Design review of a minibinder against a MarR family regulator

A tryptophan is the most distinctive residue of this site, set among arginine-rich helices and loops on a MarR family transcriptional regulator from Pseudomonadota. All structures and binding outcomes here are computed, and none comes from an assay.

Target: MPNEKRDLSDETVTAWARLVRISQAVLSKVEADLKAADLPPLSWYDALLELERARPDGLRPYQLQERMLLAQYNMSRLTDRLAKAGYIEREDCSDDGRGQILKIDSAGRGLLQRMWPVYRKAIAAHFAEKLDTDETAALSRMLIKLR

Starting binder, 76 residues: MRTLDEIKSKVPKEYHDDKESYNAYILGMIIQLIVNDPSISDEEIKSSLIDFYKDSGQDIEKAIIRFERLLAYKNQ

Structure prediction before any mutation:
Amino acid sequence: MPNEKRDLSDETVTAWARLVRISQAVLSKVEADLKAADLPPLSWYDALLELERARPDGLRPYQLQERMLLAQYNMSRLTDRLAKAGYIEREDCSDDGRGQILKIDSAGRGLLQRMWPVYRKAIAAHFAEKLDTDETAALSRMLIKLR
Amino acid sequence: MRTLDEIKSKVPKEYHDDKESYNAYILGMIIQLIVNDPSISDEEIKSSLIDFYKDSGQDIEKAIIRFERLLAYKNQ
């Protein structure tokens, strides 16, 4: 009997839909908690944290984009807003082809310190408290297969 | 607006042993208060930044540079 069918099972389609829908819903709740605390979007925290980890050398925009948790469609807009707000410095090279180096400013480090308690509480409320230790570990193992 | 002493009293203990972390917390608070207060005057912004940089033993010129950048940001 030939089995040439590669149809997706109902369980597979359901798991796919849940992955997409729930990840977006959880992120939206985290963003709402930050906004309610008069804090910037999570993408600002994400960028600043990676630049903090890269001190003192900093990162080029493409390196920052590769390291960030959240996908960014317009890195120039994000980095412009962070620089104008005073949270990062941009160092231009006079040489062609080097581009910019992004470095976190002291004010940016202060923003990380203030955002973390709210962000941590949001992760706890909307994600961590919904799962026990075994479920968290199992989820992490399953998700890494999808990298 | 909160005084510098009030802000300093709120710095978490975990930042007290590292001067850069301590100063970063205070500066971040000052900037947040400025950004979140649409009625704050230019003079109050400037004096708040100068007071912080004097108190922390940092270069006052940094306060002026940050004041100008923050005004540009608020006016966009």
């Amino acid at each position: 009997m030939p089995n040439e069918k590669r149809d997706l099972s109902d369980e597979t389609v359901t798991a796919w839909a849940r992955l997409v829908r729930i990840s977006q819903a959880v992120l939206s709740k985290v963003e709402a908690d930050l906004k309610a605390a008069d804090l910037p979007p999570l993408s600002w925290y994400d960028a600043l944290l990676e630049l903090e980890r890269a001190r003192p050398d900093g990162l080029r925009p493409y390196q920052l984009q590769e390291r960030m948790l959240l996908a960014q469609y317009n890195m120039s807009r994000l980095t412009d807003r962070l620089a104008k707000a005073g949270y990062i410095e941009r160092e231009d090279c006079s040489d062609d082809g080097r581009g910019q180096i992004l470095k976190i400013d002291s004010a940016g480090r202060g923003l990380l310190q203030r955002m973390w308690p709210v962000y941590r509480k949001a992760i706890a409320a909307h994600f961590a408290e919904k799962l026990d230790t075994d479920e968290t570990a199992a989820l992490s193992r399953m998700l890494i297969k999808l990298r | 607006m909160r005084t510098l002493d009030e802000i300093k009293s709120k710095v978490p203990k975990e930042y007290h042993d590292d001067k850069e972390s301590y100063n970063a917390y205070i500066l971040g608070m000052i900037i947040q208060l400025i950004v979140n207060d649409p009625s704050i005057s230019d003079e109050e912004i400037k004096s708040s930044l100068i007071d912080f940089y004097k108190d922390s033993g940092q270069d006052i010129e940094k306060a002026i540079i940050r004041f100008e950048r923050l005004l540009a940001y608020k006016n966009q």

The binder initially meets the target mainly through helices 2 and 4. Each candidate makes paired replacements in the incumbent, the best design so far, and is compared with it.

1. As a result of M29I+R69K, predicted affinity is lost. Binder M29, on helix 2, lies against target R114, while R69, on helix 4, bonds to target E89 and the A83 backbone. The candidate has no reliable pose, so the shorter reach of lysine is only a possible cause. The starting design stays.

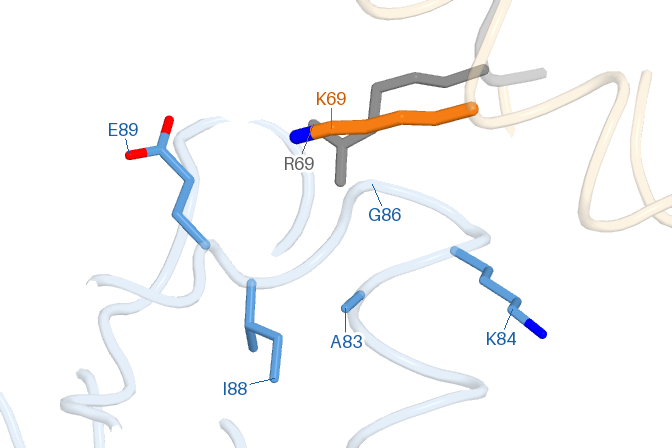
R69K beside target A83, K84, G86, I88 and E89, with the old side chain gray, the new one orange and target residues blue. Each close-up shows one of several predicted models, with close polar atoms joined by dashes; the text counts only contacts that most of the models share.

2. The Y15F+L27M variant shows sharply reduced binding in the model. Binder Y15, in a loop, touches target Q113, and L27, on helix 2, touches target S106 and A107. Both replacements are conservative, yet no dependable placement emerges to explain the loss.

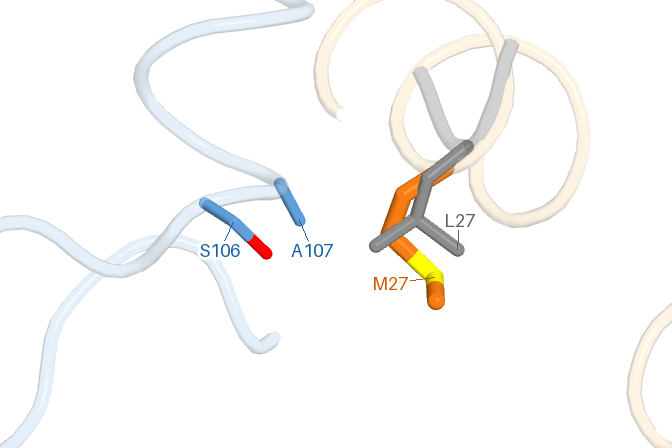
L27M near target S106 and A107.

3. Consider G28A+K74R, which is predicted to improve binding greatly. On helix 2, G28's backbone hydrogen bond to target R114 gives way to A28 resting against target G110. Position 74 makes no lasting contact either way. Alanine plausibly steadies the helix and fills the space beside a glycine, although it is not tested alone. The gain comes despite binder E20, Q32 and R69 losing contact with target R55, R114 and the A83 backbone, respectively. This candidate becomes the incumbent.

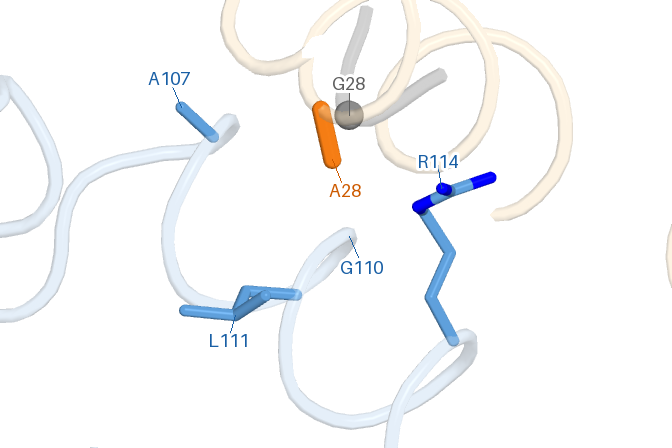
G28A among target A107, G110, L111 and R114.

4. Taken alone, the Q32M+L70I variant may well bind far less tightly than the incumbent, by prediction. Position 32, on helix 2, trades a hydrogen bond to the target's D38 backbone for packing against L39, L111 and R114. On helix 4, I70 loses the contact L70 makes with target A85. The new hydrophobic packing apparently fails to offset what is given up.

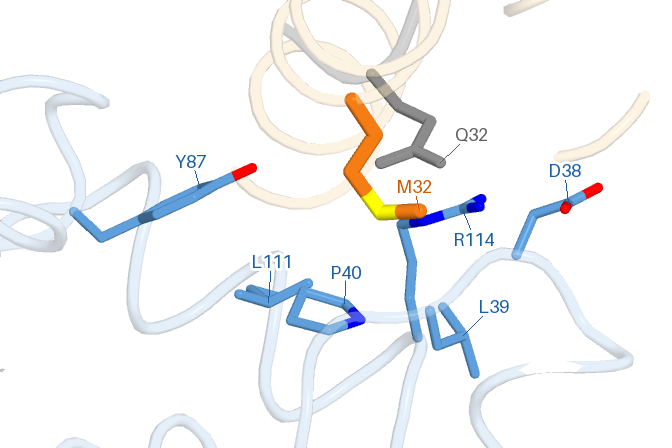
Q32M with target D38, L39, P40, Y87, L111 and R114.

5. Next to the incumbent, the E20Y+A24T variant is predicted to bind much worse. Both positions, on helix 2, face target R109, with E20 forming a salt bridge and A24 packing against it. No trustworthy pose results. Removing the charge could be responsible, as could putting a branched side chain into a close fit.

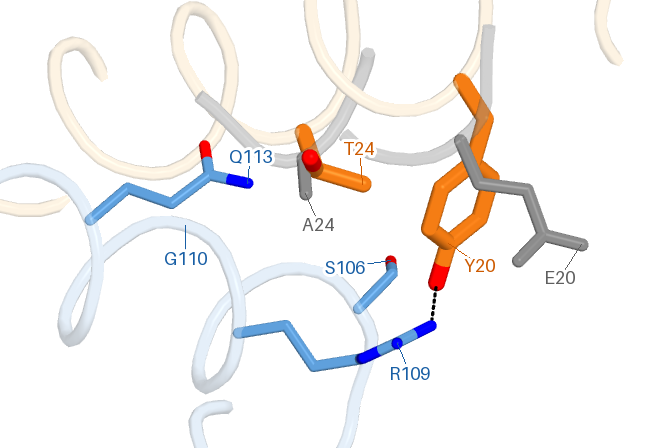
E20Y+A24T near target S106, R109, G110 and Q113.

6. As a result of Y15G+A24L, much of the computed affinity is lost. Glycine removes the ring that meets target Q113, and leucine adds bulk beside target R109. The complex is too uncertain to interpret, but a second setback involving a larger residue at 24 suggests limited room.

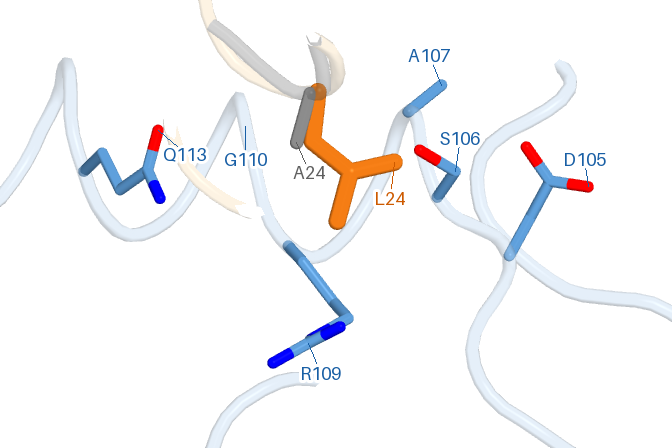
A24L overlaid on the incumbent's pose, with target S106, R109, G110 and Q113.

7. The E20L+Q32P variant shows greatly reduced predicted binding. Leucine cannot keep the salt bridge to target R109, and proline lacks the amide that reaches the target's D38 backbone. Proline may also distort helix 2, though the model settles on no clear arrangement.

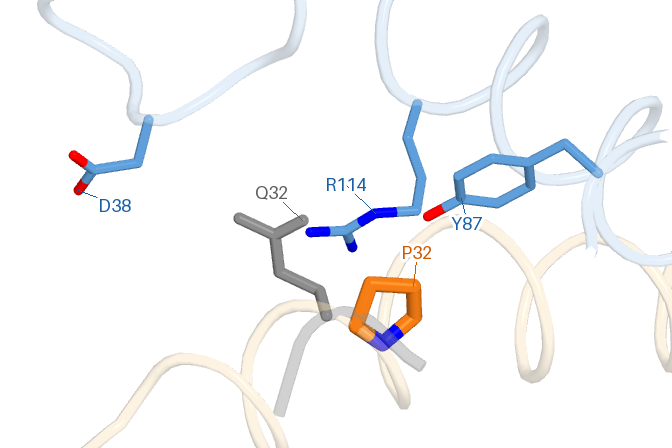
Q32P superposed on the incumbent's pose, near target D38, Y87 and R114.

8. Consider T3S+E68N, which tends to worsen modelled binding. Neither the loop position 3 nor the helix 4 position 68 touches the target consistently, before or after. Elsewhere, binder Q32 gains contact with target L111, N36 with the D38 backbone, and R69 with E89. These contacts do not explain the decline.

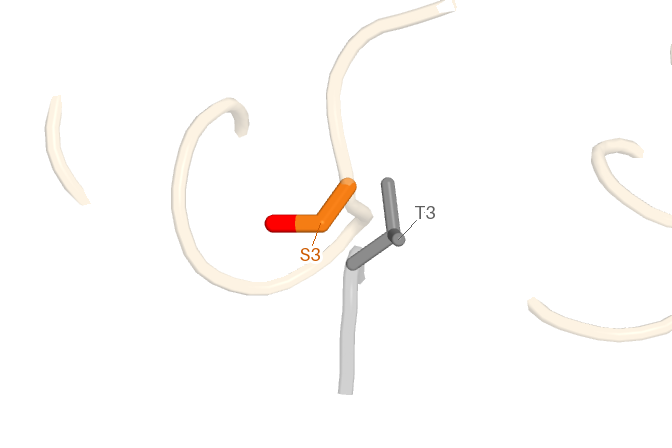
T3S, with no target residue close enough to draw.

9. Taken alone, the Y15F+I31A variant is expected to bind far less tightly than the incumbent. F15 still meets target Q113, and A31, on helix 2, still meets target Y87. Binder Q32 also gains a hydrogen bond to target R114, and R69 a salt bridge to E89. Alanine may cover the Y87 ring too thinly, but Y15F also features in candidate 2 and remains a suspect.

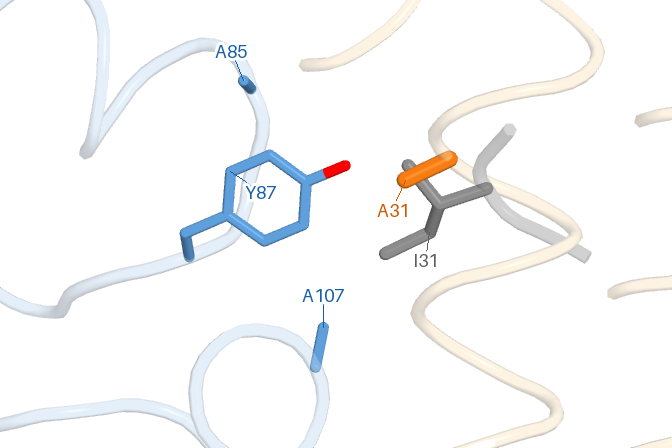
I31A beside target A85, Y87 and A107.

10. Next to the incumbent, the E20D+Y25F variant binds much worse in the prediction. D20 keeps the charge but loses the salt bridge to target R109, suggesting that glutamate's length matters. F25, on helix 2, preserves the packing against target Q113 and R114 but not the backbone hydrogen bond to Q113. Either replacement could contribute.

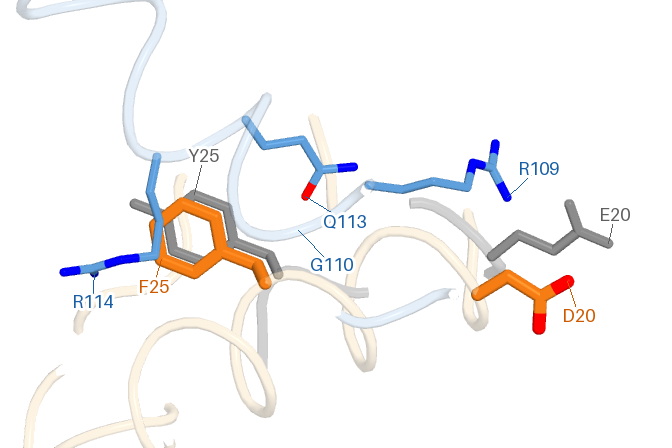
E20D+Y25F with target R109, G110, Q113 and R114.

11. As a result of E61S+R66Q, predicted affinity is gained. Both lie on helix 4, where position 61 has no stable target contact. Position 66 exchanges bonds to target D105 and the G86 backbone for a hydrogen bond to the A85 backbone. Binder Q32 shifts from target D38 to P40, N36 picks up the D38 backbone, and R69 leans on K84. A neutral amide may suit this arginine-rich surface, though serine's share is unknown. This candidate takes over as incumbent.

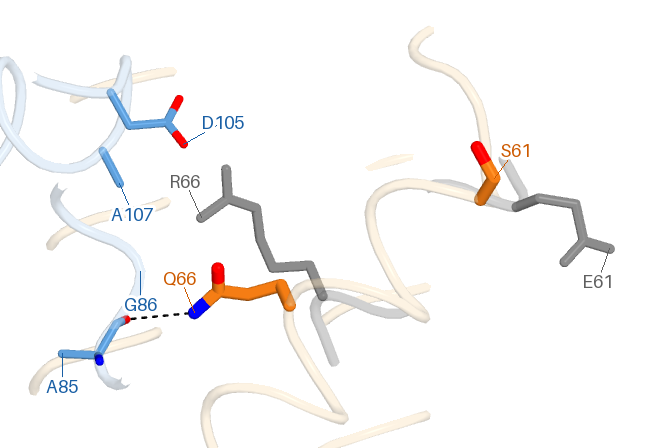
E61S+R66Q with target A85, G86, D105 and A107.

12. The Y25Q+L27Y variant shows a steep fall in computed binding. Glutamine removes the ring lying against target Q113 and R114, while tyrosine enlarges the side chain facing target A107. Lost packing and crowding are both plausible, with no credible pose to separate them.

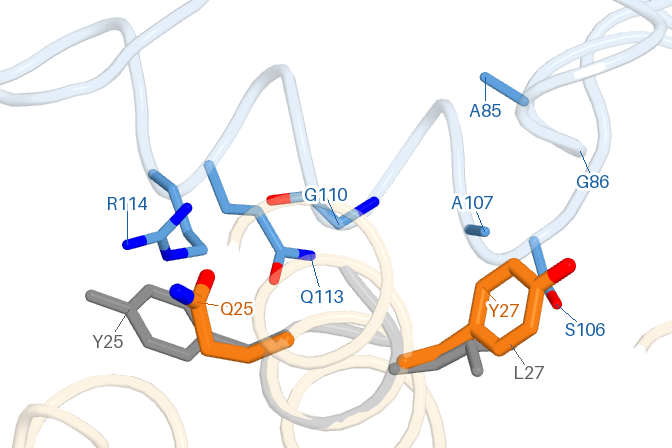
Y25Q+L27Y laid onto the incumbent's pose, with target A107, Q113 and R114.

13. Consider Q66V+Y73F, which is predicted to worsen binding substantially. Valine cannot supply Q66's hydrogen bond to the target's A85 backbone. Binder Y73, on helix 4, nestles among target W44, R81, K84 and A85 and hydrogen bonds to R81, presumably through the hydroxyl that phenylalanine lacks. These polar groups may matter, but the candidate's placement is unresolved.

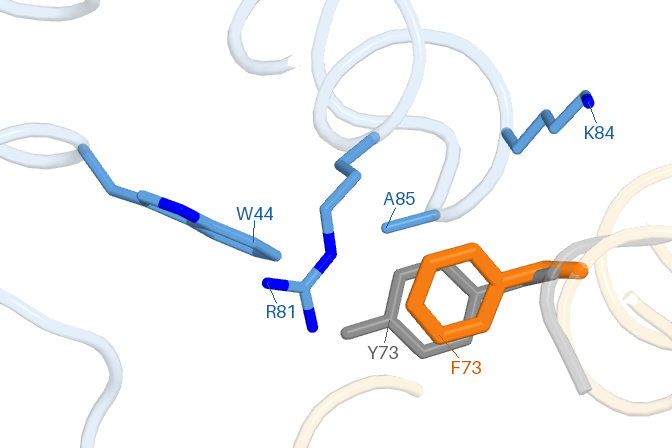
Y73F overlaid on the incumbent's pose, among target W44, R81, K84 and A85.

14. Taken alone, the R69F+Q76M variant may well bind far less tightly than the incumbent, according to the model. Binder R69 now rests on target K84 and pairs with D105, while the terminal Q76 only grazes target D80, R81 and K84. Hydrophobic replacements seem ill suited to this charged patch, though no firm pose confirms it.

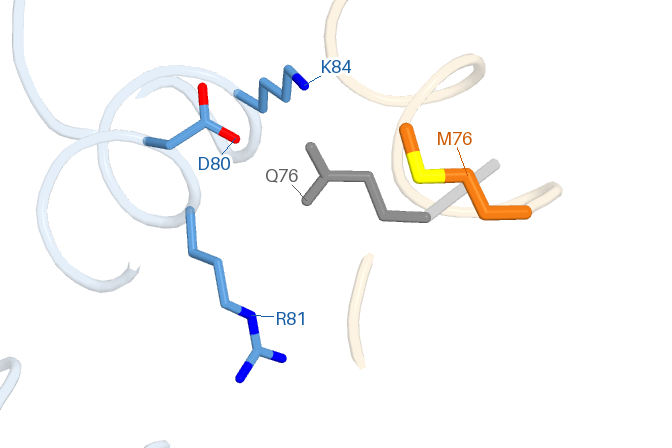
Q76M superposed on the incumbent's pose, near target D80, R81 and K84.

15. Next to the incumbent, the M29E+V35I variant is predicted to bind better. E29 keeps methionine's packing against target R114 and adds a salt bridge to it. Further along helix 2, I35 brushes target A85, where valine has no regular contact, and binder Q32 gains contact with target L111. The charge pairing is the likeliest cause, although it is not isolated. Both replacements enter the incumbent.

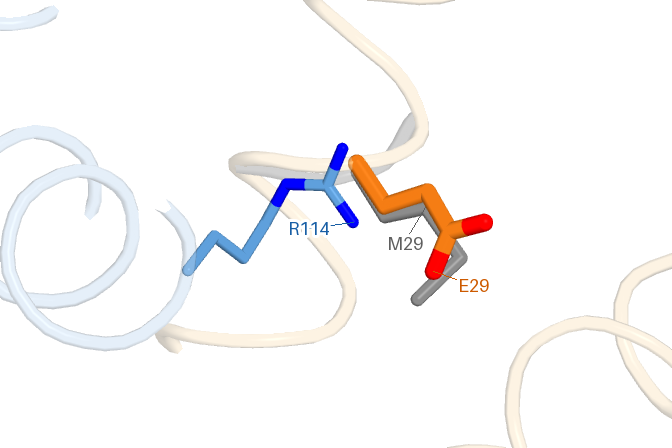
M29E beside target R114.

16. As a result of A28Y+Y73W, predicted affinity drops heavily. Binder A28 sits against target G110 and L111, with its backbone hydrogen bonded to Y87, and Y73 occupies the niche beside target W44. Both replacements add bulk and may overfill these spaces, but no convincing complex is obtained. The incumbent stands.

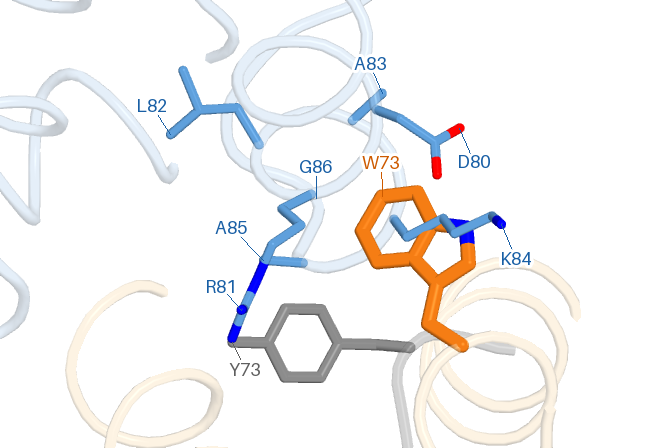
Y73W laid onto the incumbent's pose, near target D80, R81, K84 and A85.

The best design is candidate 15, which carries G28A+M29E+V35I+E61S+R66Q+K74R. Its interface is modelled with confidence, and its predicted binding is far better than that of the start.

Final binder: MRTLDEIKSKVPKEYHDDKESYNAYILAEIIQLIINDPSISDEEIKSSLIDFYKDSGQDISKAIIQFERLLAYRNQ

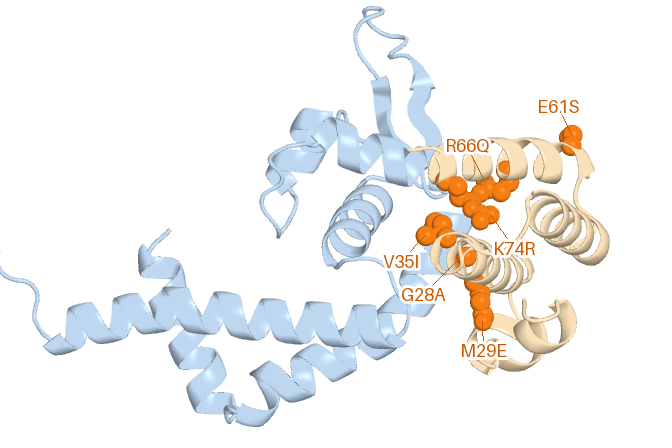
The final complex, with the target pale blue, the binder pale orange and side chains that differ from the start as orange spheres.

Because every replacement is paired, preferences at single positions remain inferences. On binder helix 2, the predictions favor alanine at 28 against target G110 and L111, and glutamates at 20 and 29 for target R109 and R114. They favor keeping A24 small, L27 against target A107, I31 against target A85 and Y87, and tyrosines at 15 and 25 against target Q113. Binder Q32 packs among target P40, Y87 and L111 and hydrogen bonds to Y87, while N36 reaches the target's D38 backbone.

On helix 4, the predictions favor glutamine at 66 and leucine at 70 for target A85, arginine at 69 for target K84 and D105, and tyrosine at 73 for target W44 and R81. The terminal Q76 adds hydrogen bonds to target D80 and K84. They weigh against large side chains at 24, 27 and 28, any shortening or neutralizing of E20, a different ring at 73, and hydrophobic replacements for the polar residues at 32, 66, 69 and 76.